Q: The target is a SUF system Fe-S cluster assembly regulator from Gammaproteobacteria.

Target sequence: MLKLSRLTDYAAVVMAQIARHAHASHAAADLAEAVQLPHPTVSKTLKMLARAGLLVSQRGAQGGYRLARPASQITAADIIAAIEGPCHDRMQPSRRGLRACRYLRCGG

Starting binder: SKRNYLIRVLGIQLSLIFASKEEIEESNLKIKALRLILLRDEKSEKEGYNIFKKIAEEYKDEAFSEEEKEKIKNMLKEIKKLLNQ

Modelled complex:
């Protein structure tokens, strides 16, 4: 079934906010304020996105996140996989829009 | 549904393209457009689409390569088509 969780929606908003200032480190609290989402929700998405390799966390007193690669190399499919898992539909954008994934592997 | 899934995926992809462009300084509108697309109601989705369309038209000669213009045009056309179903 082609369904995305609300958590994926929130992760996408957080990623878009980070992409606006891609060369800066972004603290979870600052992101939550900027996108008007609860801090726990933003923190959860940041950890999942970092675990998937889309963000890197920075060490130090401030802590923070930045993109692991340029935003031009990050797709909607990458964000969906990070939150929903690799079994979800992998709709990949093309230069003419999205194409249905021919090798859908949805399951338990 | 497939319609709702595709609208959200296209909205997310557009937001990433626009967010990566330093030339587009209307930063609150980019996030607002994405949030509206993701609310999953027809009025909000249409409003989000219109904001994305406005940004694409305003910055087409400043921010986007010819390949990006074609990609954005096709994605906006597809969202509009899905909104009219």
């Amino acid at each position: 079934m082609l369904k995305l969780s609300r958590l994926t929606d929130y992760a996408a908003v957080v990623m878009a906010q980070i992409a606006r200032h891609a060369h800066a480190s972004h603290a979870a609290a600052d992101l939550a304020e900027a996108v008007q989402l609860p801090h726990p929700t933003v923190s959860k998405t940041l950890k999942m996105l970092a675990r998937a390799g889309l963000l890197v966390s920075q060490r130090g007193a401030q802590g923070g996140y930045r993109l692991a690669r340029p935003a031009s190399q990050i797709t909607a499919a990458d964000i969906i996989a990070a939150i929903e898992g690799p079994c979800h539909d992998r709709m990949q954008p093309s230069r003419r829009g999205l194409r249905a994934c021919r090798y859908l592997r949805c399951g338990g | 549904s497939k319609r709702n899934y595709l609208i959200r995926v296209l909205g997310i992809q557009l937001s990433l393209i626009f967010a990566s462009k330093e030339e587009i300084e209307e930063s609150n509108l980019k996030i607002k457009a994405l949030r509206l697309i993701l609310l999953r109601d027809e009025k909000s989705e249409k409003e989000g689409y219109n904001i994305f369309k406005k940004i694409a038209e305003e910055y087409k000669d400043e921010a986007f390569s010819e390949e990006e213009k074609e990609k954005i045009k096709n994605m906006l056309k597809e969202i509009k088509k899905l909104l009219n179903q």

All structures and binding outcomes here are computed, not measured.

What do the binder substitutions Arg8Ser, Leu16Glu and Ala19Gly do?

A: Arg8 rests on target Leu4, Leu16 on target Ile74, Thr75 and Ile79, and Ala19 on target Ala16 and Ala19. Predicted binding is greatly reduced, and no reliable pose emerges. A charge in Leu16's hydrophobic site may be costly, as may a helix-destabilizing glycine. The starting design remains the incumbent, the best so far.

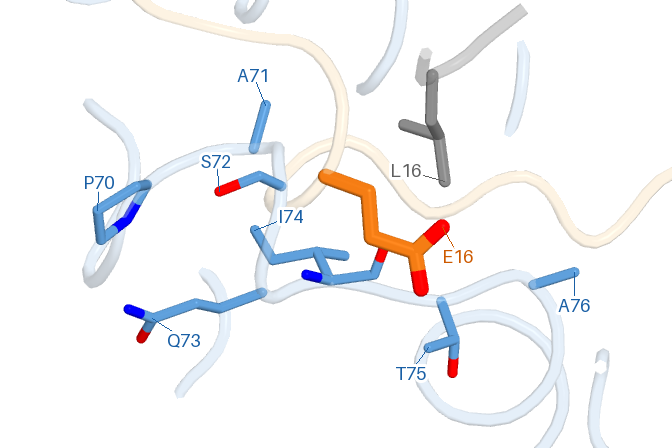
Leu16Glu near target Ile74, Thr75 and Ala76, with the old side chain gray, the new one orange and target residues blue. Dashes in these pictures mark polar contacts in a single prediction; the text follows the consensus of the predictions, so the two can differ.

Q: What about Ser1Tyr, Leu34Phe and Arg35Leu?

A: Ser1 grazes target Leu2. Leu34 lies against target Ala12 and Val13, while Arg35 touches Val13 and hydrogen-bonds to the target's Val35 backbone. This is expected to be a much weaker binder. The pose shifts, Tyr1 and Phe34 find no lasting contact, and Leu35 keeps only Val13, since its side chain cannot hydrogen-bond.

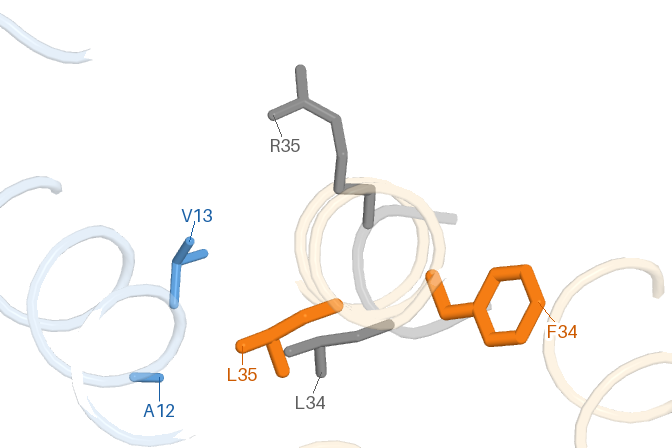
Arg35Leu and Leu34Phe beside target Ala12 and Val13.

Q: And Ala19Lys, Leu38Phe and Leu39Val?

A: Ala19 faces the two target alanines, Leu38 leans on target Asp9, and Leu39 has no regular partner. Predicted affinity is far lower. No dependable pose is found, though a long, charged lysine plausibly fits poorly where alanine sat.

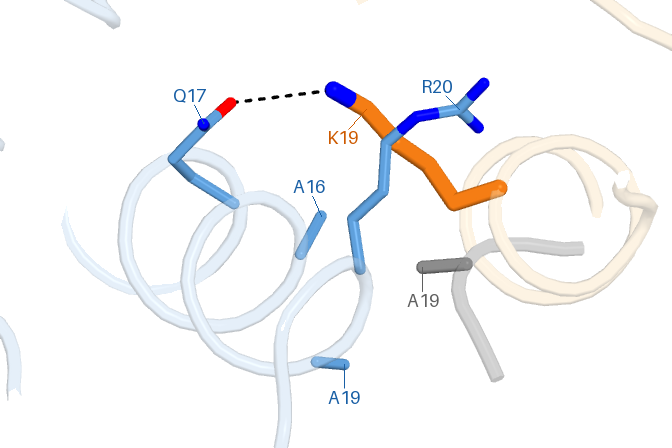
Ala19Lys with target Ala16, Gln17, Ala19 and Arg20.

Q: How do Lys2Arg, Leu39Tyr and Met75Gln fare?

A: Of the original residues, only Lys2 holds a contact, with target Leu2. The set is expected to hurt. None of the replacements engages the target, so losing that contact may contribute.

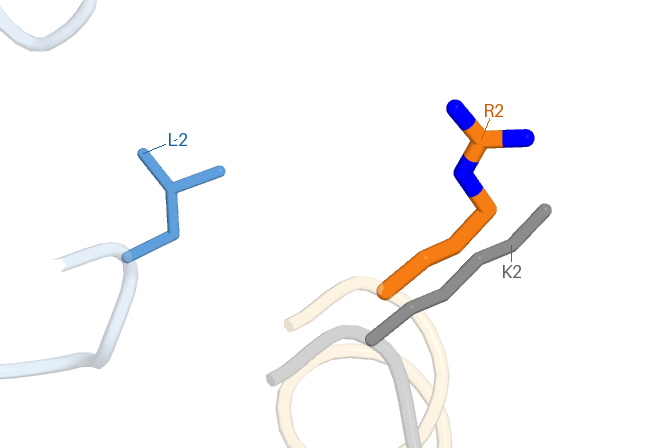
Lys2Arg near target Leu2.

Q: What happens with Leu6Tyr, Ala19Trp and Lys71Asp?

A: Leu6 and Lys71 lack steady contacts, and Ala19 meets target Ala16 and Ala19. The trial is predicted to diminish binding sharply. Yet Trp19 adds target Met15, Tyr6 hydrogen-bonds to the target's Gln92 backbone, and Asp71 pairs with target Arg102 and Tyr103. Binder Ile31 loses target Ala16 and Arg20, so the bulky tryptophan may be prying the second helix away.

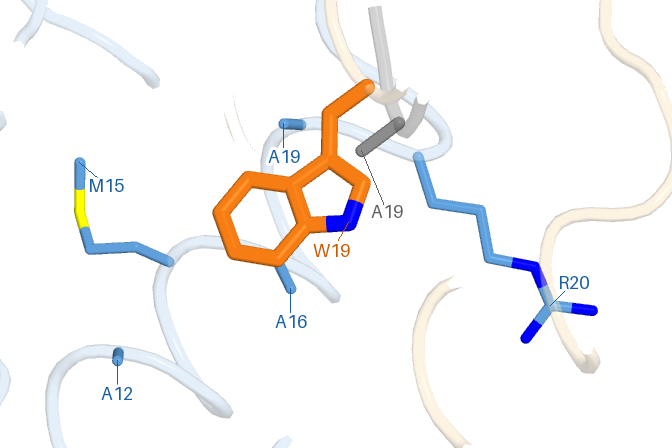
Ala19Trp among target Met15, Ala16 and Ala19.

Q: What of Lys2Leu, Tyr5Val and Leu38Phe?

A: Lys2 touches target Leu2, Tyr5 covers target Leu2 and Leu4, and Leu38 meets target Asp9. Predicted binding is heavily reduced. Phe38 gains contacts with target Arg6, Ala12 and Val13, but binder Leu2 loses its hold and Val5 reaches only target Leu2. Valine may be too short to replace the ring across both leucines.

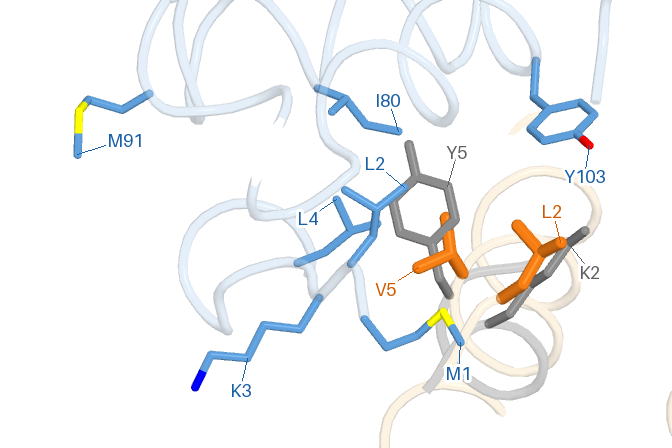
Tyr5Val and Lys2Leu near target Leu2 and Leu4.

Q: Suppose the substitutions are Leu6Glu, Ser27Glu and Met75Ile?

A: Ser27 sits against target Arg20 and hydrogen-bonds to it, while the other two have no firm contact. Predicted affinity is lower. Glu27 forms a salt bridge with Arg20, and Glu6 and Ile75 remain unengaged, so the contacts leave the drop unexplained.

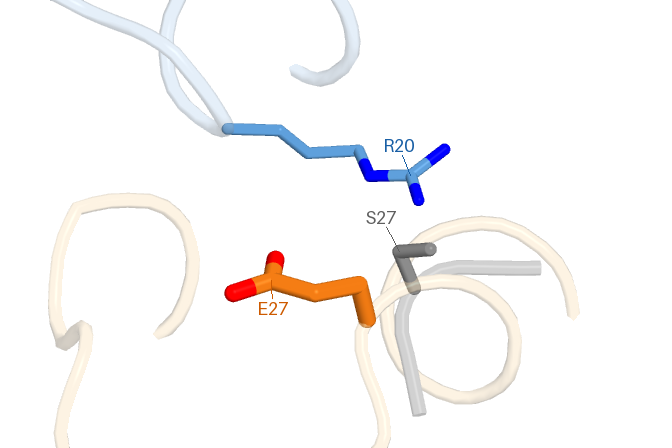
Ser27Glu beside target Arg20.

Q: How about Leu38Lys, Leu39Ser and Arg40Lys?

A: Leu38 contacts target Asp9, and Leu39 is free. Arg40, in a loop near the like charge of target Arg6, salt-bridges to Asp9 and hydrogen-bonds to the target's Leu4 backbone. A weaker binder is expected. Lys38 still touches Asp9, but Ser39 and Lys40 hold nothing, and binder Ala19 and Ile31 lose contacts. Arginine's branched tip probably bridges two partners better than lysine's single amine.

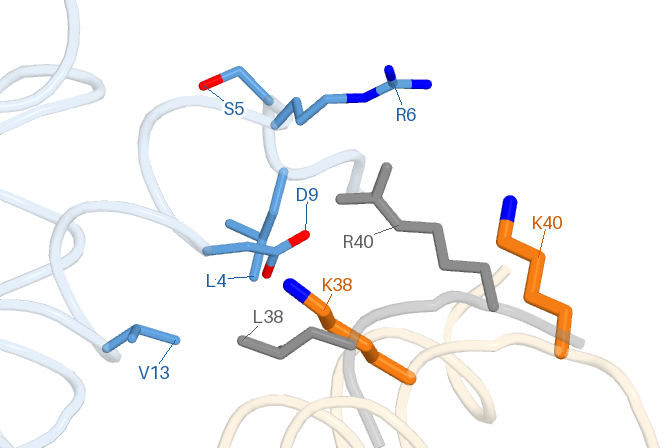
Arg40Lys and Leu38Lys near target Leu4, Arg6 and Asp9.

Q: What follows from Gln13Glu, Leu16Gln and Leu38Phe?

A: Gln13 touches target Thr75 and hydrogen-bonds to the target's Ala76 backbone. Leu16 fills its hydrophobic site, and Leu38 abuts target Asp9. Together these are expected to hurt badly, and the pose becomes uncertain. Both polar replacements for Leu16 have now accompanied large predicted losses, suggesting a need for a nonpolar side chain, though neither appears alone.

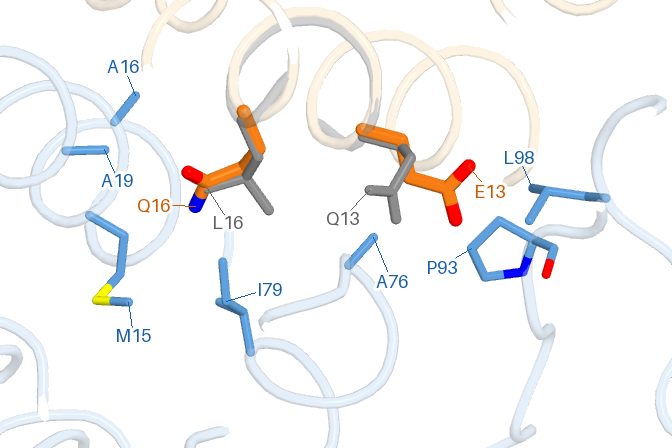
Leu16Gln and Gln13Glu near target Met15, Ala76 and Ile79.

Q: And Leu6Tyr, Ile12Val and Gln13Val?

A: Leu6 has no stable partner, Ile12 nestles against target Ala12 and Ala76, and Gln13 supplies the hydrogen bond to Ala76. Predicted affinity is much lower, without a trustworthy pose. Val13's side chain cannot make that bond, and the shorter Val12 may leave a gap.

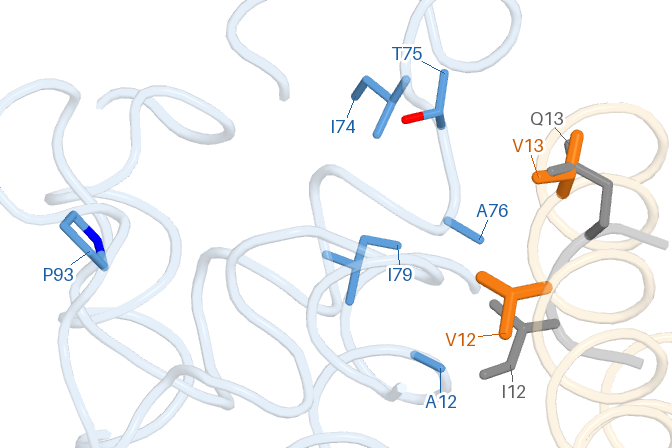
Ile12Val and Gln13Val near target Ala12, Thr75 and Ala76.

Q: What do Leu10Met, Leu38Arg and Asn74Met bring?

A: Among the old residues, only Leu38 reliably touches the target, at Asp9. These are predicted to diminish binding severely. Arg38 forms no salt bridge, and neither methionine engages. The binder shifts, its Ile31 losing target Ala16 and Arg20, and its Leu34 losing target Val13. An opposite charge nearby apparently does not guarantee pairing.

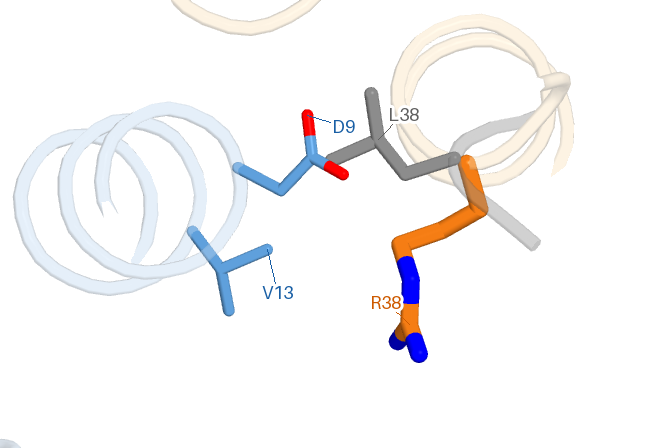
Leu38Arg near target Asp9 and Val13.

Q: What about Arg8Lys, Leu16Met and Ser27Trp?

A: Arg8 lies on target Leu4, Leu16 on target Ile74, Thr75 and Ile79, and Ser27 bonds to target Arg20. Predicted binding is reduced. Lys8 adds a salt bridge to target Asp9, and Met16 trades Thr75 for target Met15 and Ala71. Trp27 spreads over target Ala16, Gln17 and Arg20 without serine's hydrogen bond, and may displace binder Ile31, which loses Arg20.

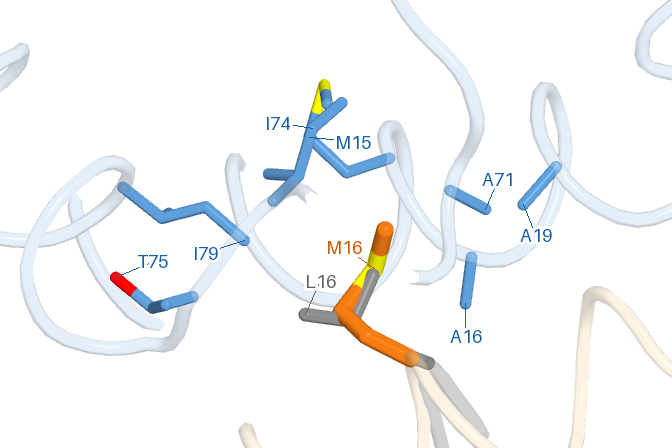
Leu16Met among target Met15, Ala71, Ile74 and Ile79.

Q: How do Ser15Ala, Ile31Phe and Glu70Asp compare?

A: Ser15 brushes target Ala16, Ile31 sits on target Ala16 and Arg20, and Glu70 has no steady contact. The variant is expected to be a weaker binder. Ala15 and Asp70 hold nothing, while Phe31 adds target Val13 and Gln17. The ring may crowd the site, but the contacts show no clear cause.

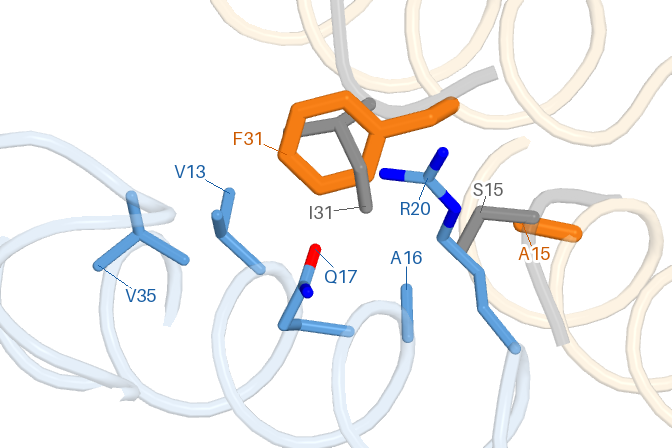
Ile31Phe and Ser15Ala near target Val13, Ala16, Gln17 and Arg20.

Q: And Ser15Trp, Leu34Phe and Arg35Met?

A: Ser15 skims target Ala16, Leu34 covers target Ala12 and Val13, and Arg35 touches Val13 and bonds to the target's Val35 backbone. Predicted affinity is far lower. Trp15 presses on Ala16 and Phe34 keeps leucine's partners, but Met35 loses the hydrogen bond and hardly reaches Val13. Binder Leu16, Ala19 and Ile31 each lose a contact, perhaps pushed off by the added bulk.

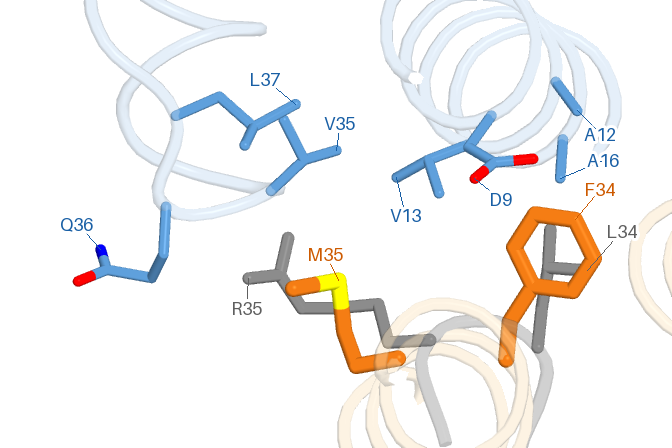
Leu34Phe and Arg35Met near target Ala12, Val13 and Val35.

Q: What comes of Arg8Phe, Ile31Val and Leu38Val?

A: Arg8 contacts target Leu4, Ile31 target Ala16 and Arg20, and Leu38 target Asp9. The combination is expected to hurt considerably, so the incumbent is still the starting design. Phe8 adds target Thr8, Asp9 and Ile80, Val38 keeps Asp9, and Val31 makes only glancing contacts. A rigid ring beside Asp9 may suit less well than a flexible positive side chain.

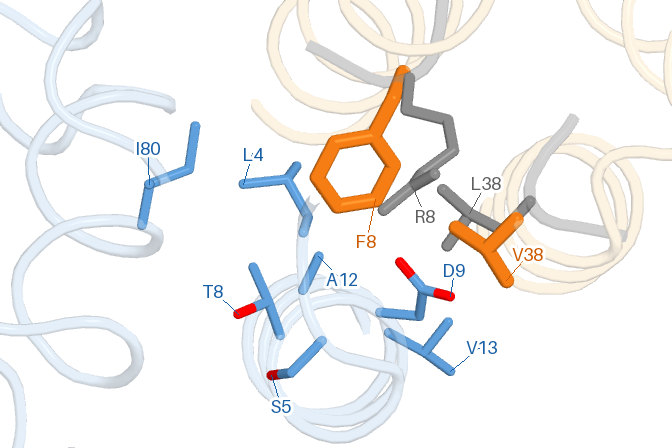
Arg8Phe and Leu38Val near target Leu4, Asp9 and Ile80.

Q: What about Gln13Asn, Asn28Asp and Glu58Lys?

A: Gln13 touches target Thr75 and bonds to the target's Ala76 backbone, Asn28 grazes target Arg20, and Glu58 has no regular partner. Predicted binding is improved, and all three substitutions enter the new incumbent. Asn13 keeps the hydrogen bond without touching Thr75, Asp28 salt-bridges to Arg20, and Lys58 stays unengaged. Binder Arg8 gains a bond to the target's Ser5 backbone, while Leu16 loses target Ile79. The shorter amide or the new charge pair could be responsible.

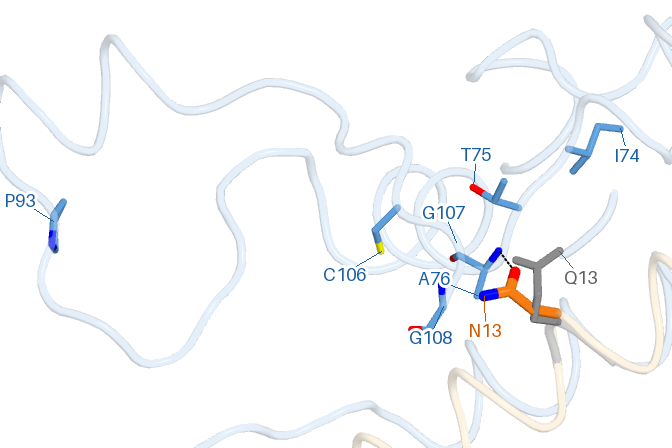
Gln13Asn beside target Ile74, Thr75 and Ala76.

Q: On that incumbent, what do Lys30Val, Ile31Val and Ile79Met do?

A: Binder Lys30 and Ile79 have no lasting contacts, and Ile31 rests on target Ala16 and Arg20. The trial is predicted to boost binding, and all three are kept. Val31 retains both partners, while Val30 and Met79 stay off the target. Binder Ser27 adds a backbone hydrogen bond to Arg20, and binder Ala19 loses Ala16. The helix may settle closer, but Val31 also appeared in a large predicted loss, so its value may depend on the accompanying substitutions.

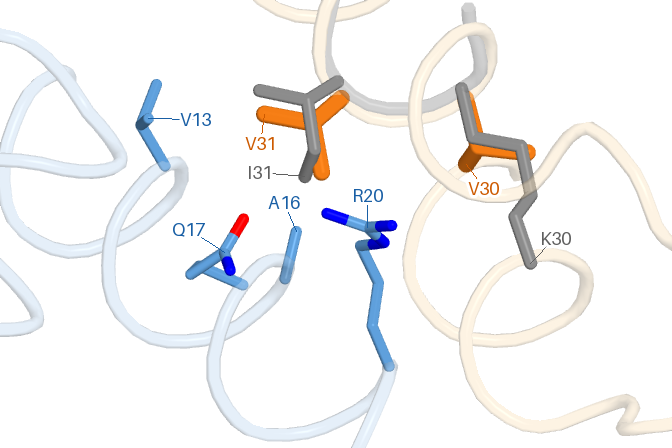
Ile31Val and Lys30Val near target Val13, Ala16, Gln17 and Arg20.

Q: Which design is best overall?

A: That one, carrying Gln13Asn, Asn28Asp, Lys30Val, Ile31Val, Glu58Lys and Ile79Met. It is expected to be a much stronger binder than the start, with a confidently modelled interface, although Asp28's salt bridge is not among its final contacts.

Final sequence: SKRNYLIRVLGINLSLIFASKEEIEESDLVVKALRLILLRDEKSEKEGYNIFKKIAEKYKDEAFSEEEKEKIKNMLKEMKKLLNQ

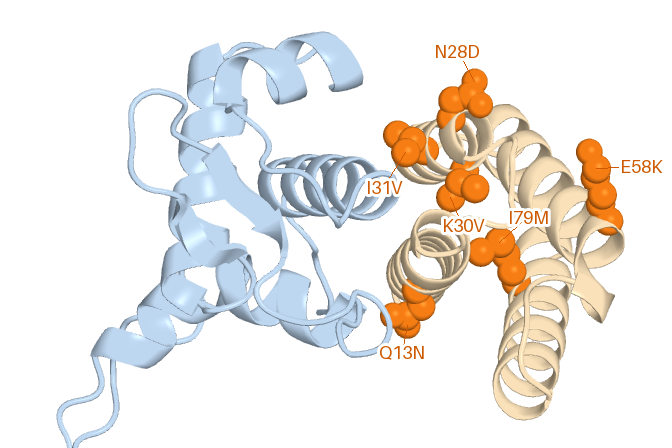
The whole final complex, with the target pale blue, the binder pale orange and side chains that differ from the start as orange spheres.

Q: What does this target want from a binder?

A: The predictions favor modest nonpolar side chains on the binder's first two helices: Val9 and Ile12 against target Ala76, Leu16 against target Met15, Ile74 and Thr75, and Ala19 against target Ala19. Val31 meets target Ala16 and Arg20, Leu34 target Ala12 and Val13, and Leu38 target Asp9. Tyr5 supplies a ring across target Leu2, Leu4 and Ile80.

Around these they favor polar anchors: Asn13 for the target's Ala76 backbone, Ser27 for target Arg20, Arg35 for target Gln36, and Arg8 and Arg40 for target Asp9 and the nearby backbone.

They disfavor polar residues at binder position 16, bulk at 19, 27, 31 and 34, and replacing the anchoring arginines. Because substitutions always come in groups, each preference is an inference, and extra contacts alone do not ensure higher predicted affinity.